# Side-chain replacements in a minibinder against a Thermoprotei aspartyl protease

The binder covers a patch of helix, strand and loop on an aspartyl protease from Thermoprotei, where leucine, isoleucine and tyrosine side chains lie among charged and small polar groups. The binder itself is a helical miniprotein of 83 residues.

Target sequence: MESGRTVRGWYSDRERPPVPCIRLKVYTPSERYLAEIDANVDTGFSGSLLISPDLYIKLGLALYEEPEVVRGSVAGGYFIDLRVSNGIVELNGLRTACKIYTALLAKKNLVGRALLNRFRLVLDGKSGVVEVEL

Starting binder sequence: NPFASRLEAFKKYLEALKKAREKNEEKAGEILKEIEELRKKIREIDLEEAIEFFGGSHNELFDLYLVLKPEGQKKVIEILEKI

A model of the two together, with the target as the first chain:
């Protein structure tokens, strides 16, 4: 593993047109490992990580929730109510204390600007390349 | 009354979850066991009666979603998609 340099994502054919994806690890606030998950890169999402409600429940993140429901923005100018858990997300070997979000109508896992802005991100749709560089 | 019993278990579940969040993971152990037992009891709650009782806000529907069986979870999503 090339620690601290570049890791690769991919363009996923699960969506049309293909969507850039990366793989990341999720931990509890005490750094207990929970899962490795795939998330769509979404620069329109201002938070760090949003996951489906089923995944949120499976990982037990309801236990680490903040007391307040947060309104988040999504593409198209809508605001939705989000449940917010505390956790740690690891990308390219960097562990970051993160807010992890969910909403009942969320059908996808998204990684957004609050985490992505920590890295140099290459989204090259012409060559099908996703790169995440510290 | 099966609904009243499940509703009481649901209220206890929400309170136990609040208490567990106030503790670190290591000290929450007994509360986590209580939470799981309450979840088992609540899973059969009648969704239509629960919505009529609580009024069906997004936050309340999410709290129900946490504890419902997949069939009930699907119904919660259907309700939200109609709005």
């Amino acid at each position: 593993m090339e620690s601290g340099r570049t890791v690769r994502g991919w363009y996923s054919d699960r969506e049309r047109p293909p969507v850039p994806c990366i793989r990341l690890k999720v931990y509890t606030p005490s750094e207990r490992y929970l899962a490795e998950i795939d998330a769509n890169v979404d620069t329109g999402f201002s938070g760090s990580l949003l996951i489906s409600p089923d995944l949120y429940i499976k990982l037990g993140l309801a236990l680490y929730e903040e007391p307040e429901v947060v309104r988040g923005s999504v593409a198209g100018g809508y605001f939705i109510d989000l449940r917010v858990s505390n956790g740690i997300v690891e990308l390219n070997g960097l562990r970051t204390a993160c807010k992890i979000y969910t909403a009942l109508l969320a059908k996808k896992n998204l990684v957004g600007r609050a985490l992505l802005n920590r890295f140099r991100l290459v989204l090259d749709g012409k060559s099908g390349v996703v790169e995440v560089e510290l | 009354n099966p609904f009243a019993s499940r509703l009481e278990a649901f209220k206890k579940y929400l309170e136990a979850l609040k208490k567990a969040r106030e503790k670190n993971e290591e000290k929450a152990g007994e509360i986590l066991k209580e939470i799981e037992e309450l979840r088992k009891k609540i899973r059969e709650i009648d969704l239509e009666e629960a919505i009529e009782f609580f009024g069906g806000s997004h936050n309340e529907l999410f709290d129900l979603y946490l504890v419902l069986k997949p069939e009930g979870q699907k119904k919660v999503i259907e309700i939200l998609e109609k709005i």

All structures and binding outcomes here are computed, not measured. Each mutant is compared with the parent sequence, meaning the best design up to that point, and a replacement is carried forward only where stated.

## L80E

Binder residue L80, in helix 5, rests against the target's loop residues L104 and L105. With glutamate in its place, computed binding stays about level, and the parent sequence stands.

E80 touches the same leucines, presumably through the nonpolar stem of its side chain. Elsewhere, binder Y65 gains packing against target D54, while binder L66 loses contact with target A62 and binder E81 loses its salt bridge to target K107.

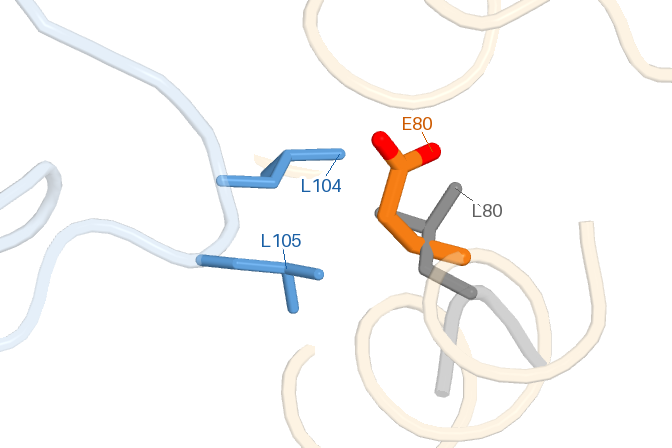
L80E beside target L104 and L105, with the old side chain in gray, the new one in orange and target residues in blue. Here and below, any dashes link polar atoms that lie close in one sampled model; the discussion ignores those that don't recur across predictions.

## A20L

A20, in the binder's first helix, only grazes target L63. The leucine mutant comes out far behind in the prediction. The model cannot place it reliably on the target, which suggests that there is little room here for a larger side chain.

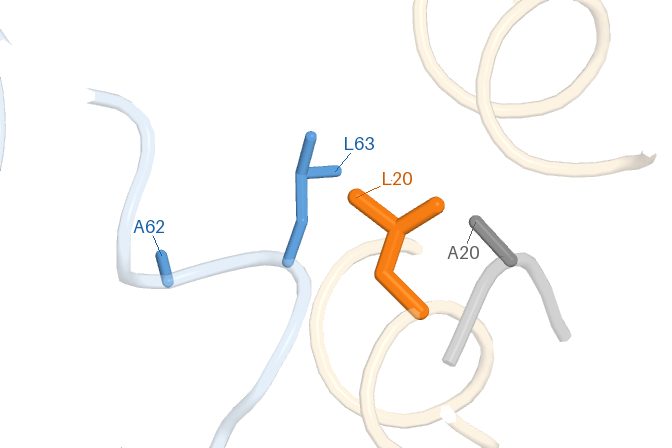
A20L with target A62 and L63.

## F62V

The ring of F62, in binder helix 4, lies against target Y56, R83, T102 and L104. Replacing it with valine sends computed binding sharply down, and no dependable complex emerges. A short, branched side chain probably cannot span the target's helix, strands and loop as the aromatic ring does.

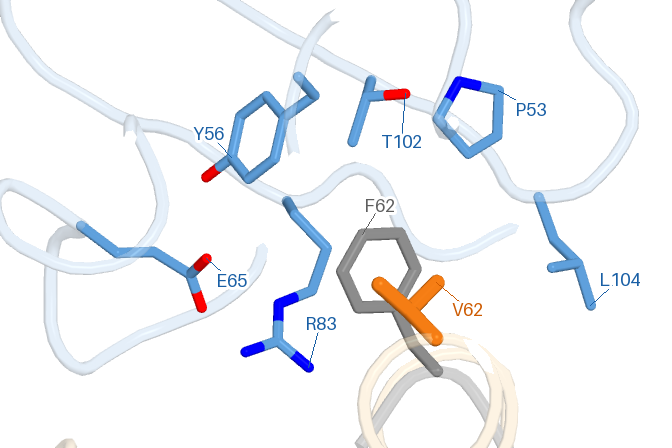
F62V among target P53, Y56, E65, R83, T102 and L104.

## F3N

F3 sits in binder helix 1 and has no lasting contact with the target. The asparagine mutant is more likely to bind, by the model, and becomes the parent sequence.

N3 has no lasting contact either, so the interface does not explain the gain. Asparagine often suits the start of a helix, and an effect on the binder's own fold is one possibility.

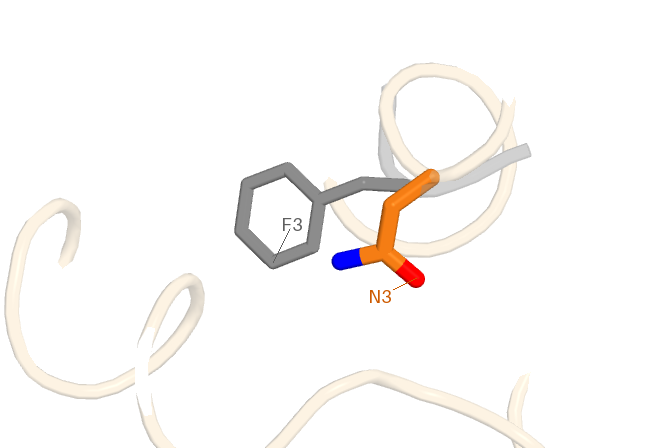
F3N, with no target residue near enough to be drawn.

## A20S

Serine adds a hydroxyl to binder A20, at the fringe of target L63. Computed binding falls steeply, leaving no trustworthy bound arrangement.

Since leucine also fares badly, bulk alone is an unlikely explanation. The position may need a side chain that is both small and nonpolar, and alanine's preference for helices could contribute.

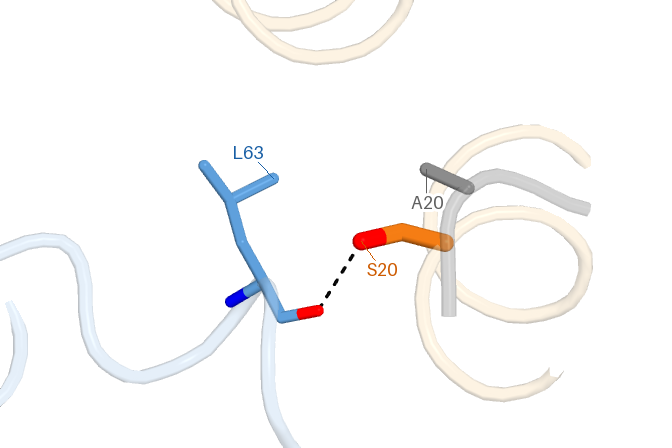
A20S next to target L63.

## E81R

In the parent sequence, E81 of binder helix 5 just brushes target L105 and K107. Reversing its charge with arginine makes no appreciable difference to the prediction, so glutamate stays.

R81 leans on target L105 but also brings a positive charge near K107. The packing and repulsion may offset each other, or the position may simply matter little.

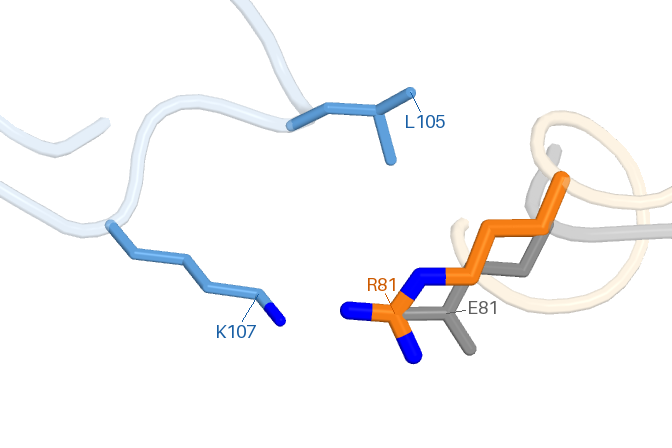
E81R with target L105 and K107.

## I35Y

I35, in binder helix 2, makes only glancing contact with target L63. By the model, the tyrosine mutant is much less likely to bind, and its placement on the target is uncertain. The larger ring may crowd the interface or disturb the packing of the binder's helices.

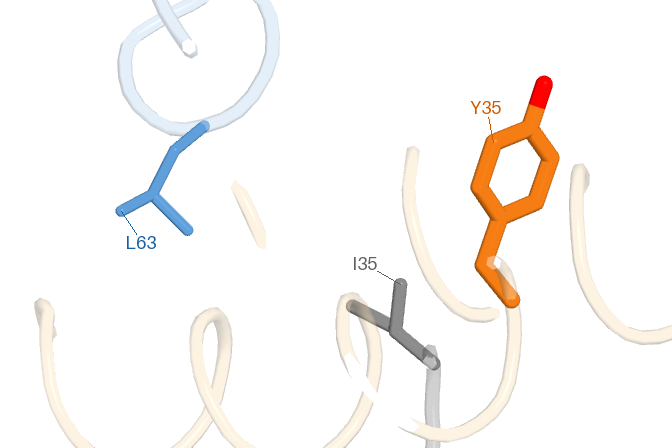
I35Y near target L63.

## L80E with F3N present

Glutamate again replaces binder L80 against target L104 and L105, now in a sequence carrying F3N. This mutant comes out ahead in the prediction, and the parent sequence becomes F3N/L80E.

E80 keeps its contact with both leucines. Binder V76 now reaches target L104, while binder H58 parts from target D81. A carboxylate may suit a partly exposed site, but the contacts do not show why the same replacement was neutral earlier. An outcome in one background need not hold in another.

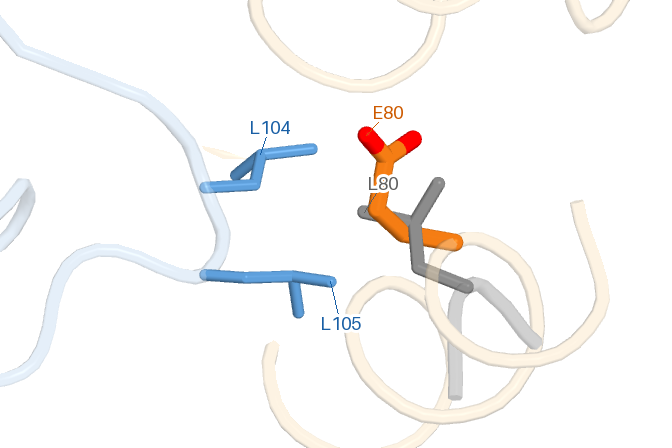
L80E against target L104 and L105.

## R21I

R21, in binder helix 1, hydrogen-bonds to the backbone of target A62, lies along L63 and E65, and forms a salt bridge with E65. It also sits near the like charge of target R83. With isoleucine here, computed binding drops a long way.

The model finds no convincing complex. Isoleucine can supply neither the hydrogen bond nor the salt bridge, and their loss probably outweighs any relief from repulsion.

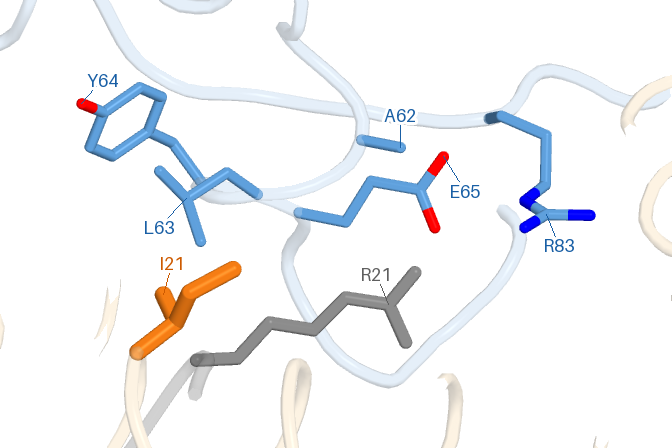
R21I with target A62, L63, Y64, E65 and R83.

## I77F

I77, in binder helix 5, nestles against target L104 and L105. Phenylalanine puts the mutant far behind the parent sequence in the prediction.

F77 still meets target L104 but no longer L105. Both side chains are hydrophobic, so shape is the likely issue: a flat ring seems to fit this loop less well than branched isoleucine.

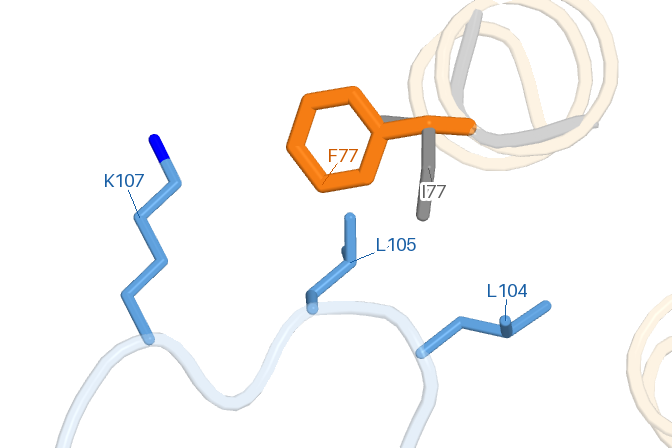
I77F beside target L104, L105 and K107.

## L66A

L66, in binder helix 4, contacts the target's helical residues I57 and A62. Computed binding goes up when it is shortened to alanine, and L66A joins the parent sequence.

A66 retains only the contact with target I57, which binder F62 now also touches. Binder Y65 loses contact with target P53, and binder V76 with target L104. The smaller side chain may let helix 4 settle more comfortably, a reminder that fit can matter more than the amount of contact.

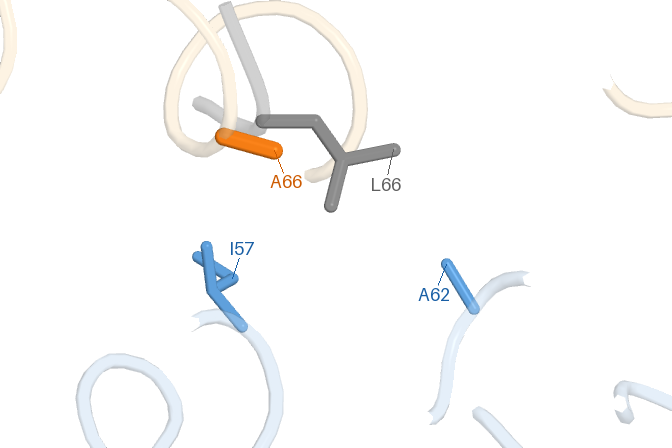
L66A with target I57 and A62.

## D63H

D63, in binder helix 4, forms a salt bridge with target R83. A histidine here leaves the design far less likely to bind, by the model.

H63 hydrogen-bonds to R83, but the salt bridge is gone, as is the backbone hydrogen bond between binder N59 and that arginine. Histidine is mostly neutral, so the result suggests that a negative charge helps hold this part of the interface in place.

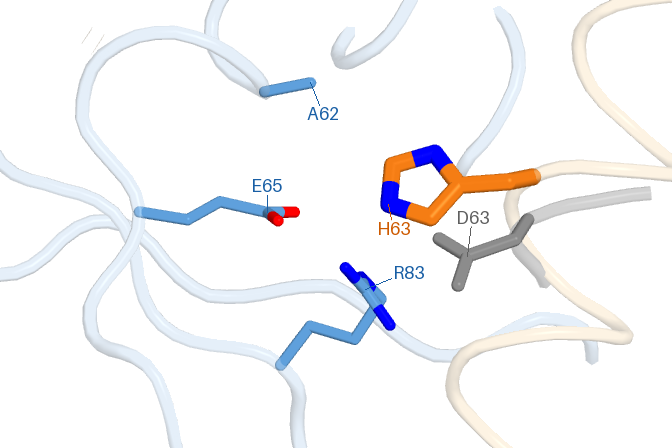
D63H with target A62, E65 and R83.

## E81K

Binder E81, which now rests on target L105, is replaced by lysine. The mutant comes out about even in the prediction and is not carried forward. K81 touches the same leucine. Together with the arginine result, this suggests that charge matters little among long side chains here.

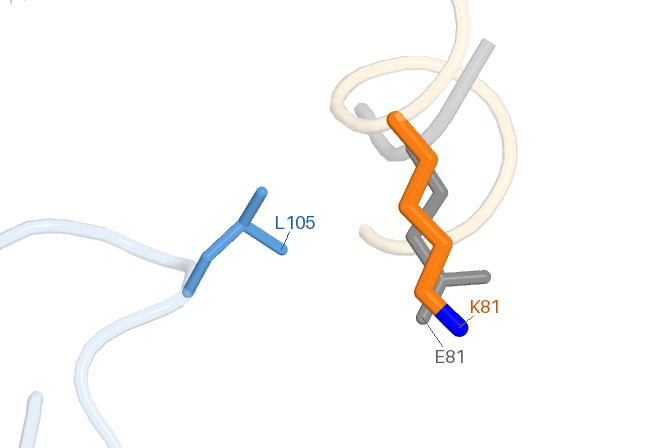
E81K beside target L105.

## R21I with L66A present

Isoleucine replaces binder R21 in the current parent sequence, where the arginine still engages target A62, L63 and E65. Once more the mutant falls far behind in the prediction, without a reliable docked structure. The altered packing in helix 4 apparently cannot make up for the missing polar bonds.

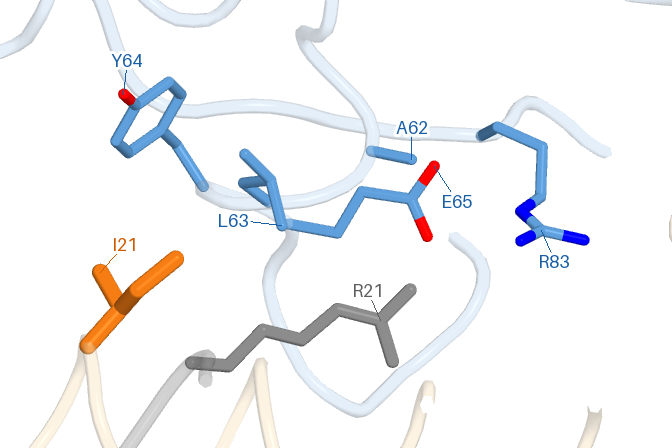
R21I laid onto the earlier design's pose, with target A62, L63, Y64, E65 and R83.

## A66I

Binder A66 touches target I57, and isoleucine restores the bulk that leucine once had there, in a different shape. Computed binding goes down heavily, and the model settles on no clear binding mode.

The ranking of alanine, then leucine, then isoleucine is consistent with a tight space. Isoleucine branches right next to the backbone, where its bulk may be hardest to accommodate.

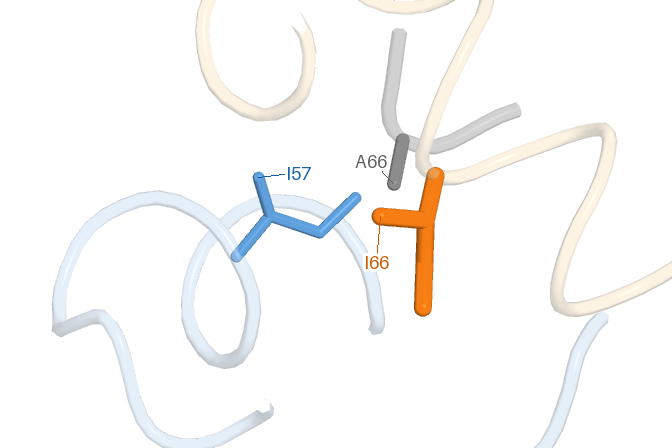
A66I next to target I57.

## R21T

Threonine puts a short polar side chain in place of binder R21, which bonds to target A62 and E65 and lies along L63. The mutant is less likely to bind, by the model, though the setback is smaller than with isoleucine.

T21 still touches target E65, but the salt bridge, the backbone hydrogen bond and the L63 contact disappear. Binder E25 gains packing against target S30. Threonine may be easier to tolerate near charged groups than isoleucine, while lacking arginine's reach and charge.

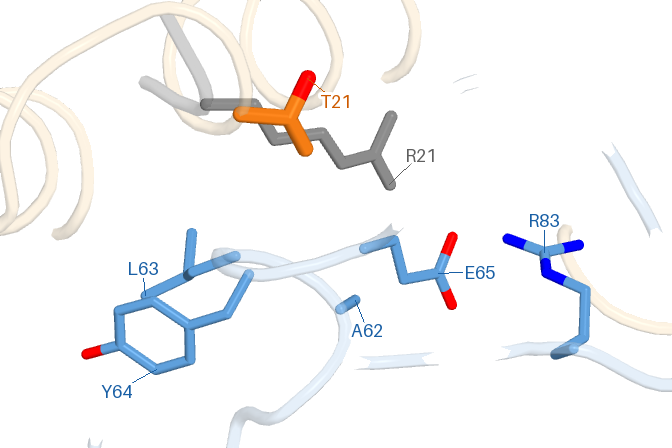
R21T with target A62, L63, Y64, E65 and R83.

## R21Y

Tyrosine brings a ring and a hydroxyl to the site where binder R21 meets target A62, L63 and E65. In the prediction, this mutant trails by a wide margin, and its position on the target is unresolved. Like isoleucine and threonine, tyrosine has no positive charge to pair with E65, a plausible common cause of their losses.

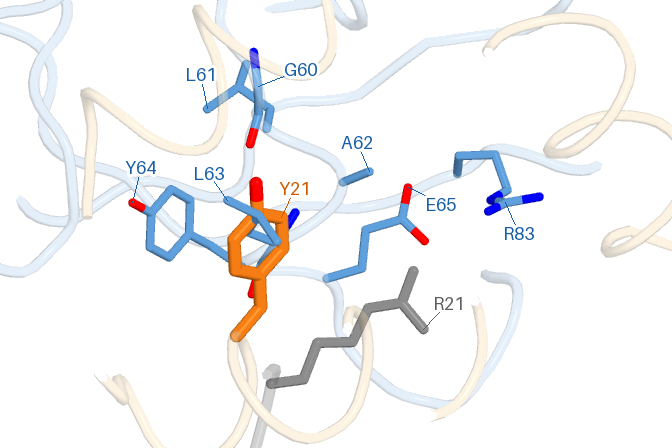
R21Y laid onto the earlier design's pose, with target G60, L61, A62, L63, Y64, E65 and R83.

## The resulting design: F3N/L66A/L80E

The best design of the series carries F3N/L66A/L80E. It comes out far ahead of the starting sequence in the prediction, and its interface is modelled with confidence.

Final binder sequence: NPNASRLEAFKKYLEALKKAREKNEEKAGEILKEIEELRKKIREIDLEEAIEFFGGSHNELFDLYAVLKPEGQKKVIEIEEKI

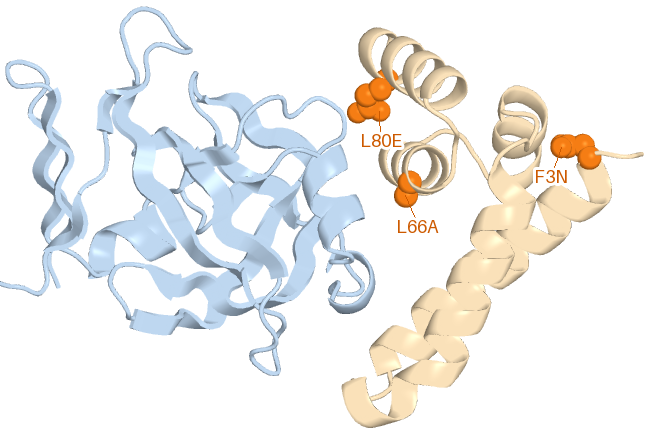
The whole final complex, with the target in pale blue, the binder in pale orange and the side chains changed by F3N/L66A/L80E as orange spheres.

## What this target wants from a binder

The predictions favor an aromatic anchor supported by matched charges. Binder F62 spans target P53, Y56, I57, R83, T102 and L104. Arginine at binder position 21 pairs with target E65 and bonds to the backbone of A62, while aspartate at binder position 63 pairs with target R83. Binder E25, L32, N59 and Y65 also make contacts, but no mutant tests their importance.

Around these anchors, the model prefers a close fit: alanine at binder positions 20 and 66, isoleucine at 35, and isoleucine at 77 against target L104 and L105. Asparagine is favored at binder position 3, away from the interface, and glutamate at 80 is neutral or helpful depending on the background. Binder position 81 accepts glutamate, lysine or arginine about equally.

The replacements to avoid, by these predictions, are those that shrink the binder's F62, remove the charge of R21 or D63, add bulk at 20 or 66, put a hydroxyl at 20, or bring an aromatic ring to 35 or 77.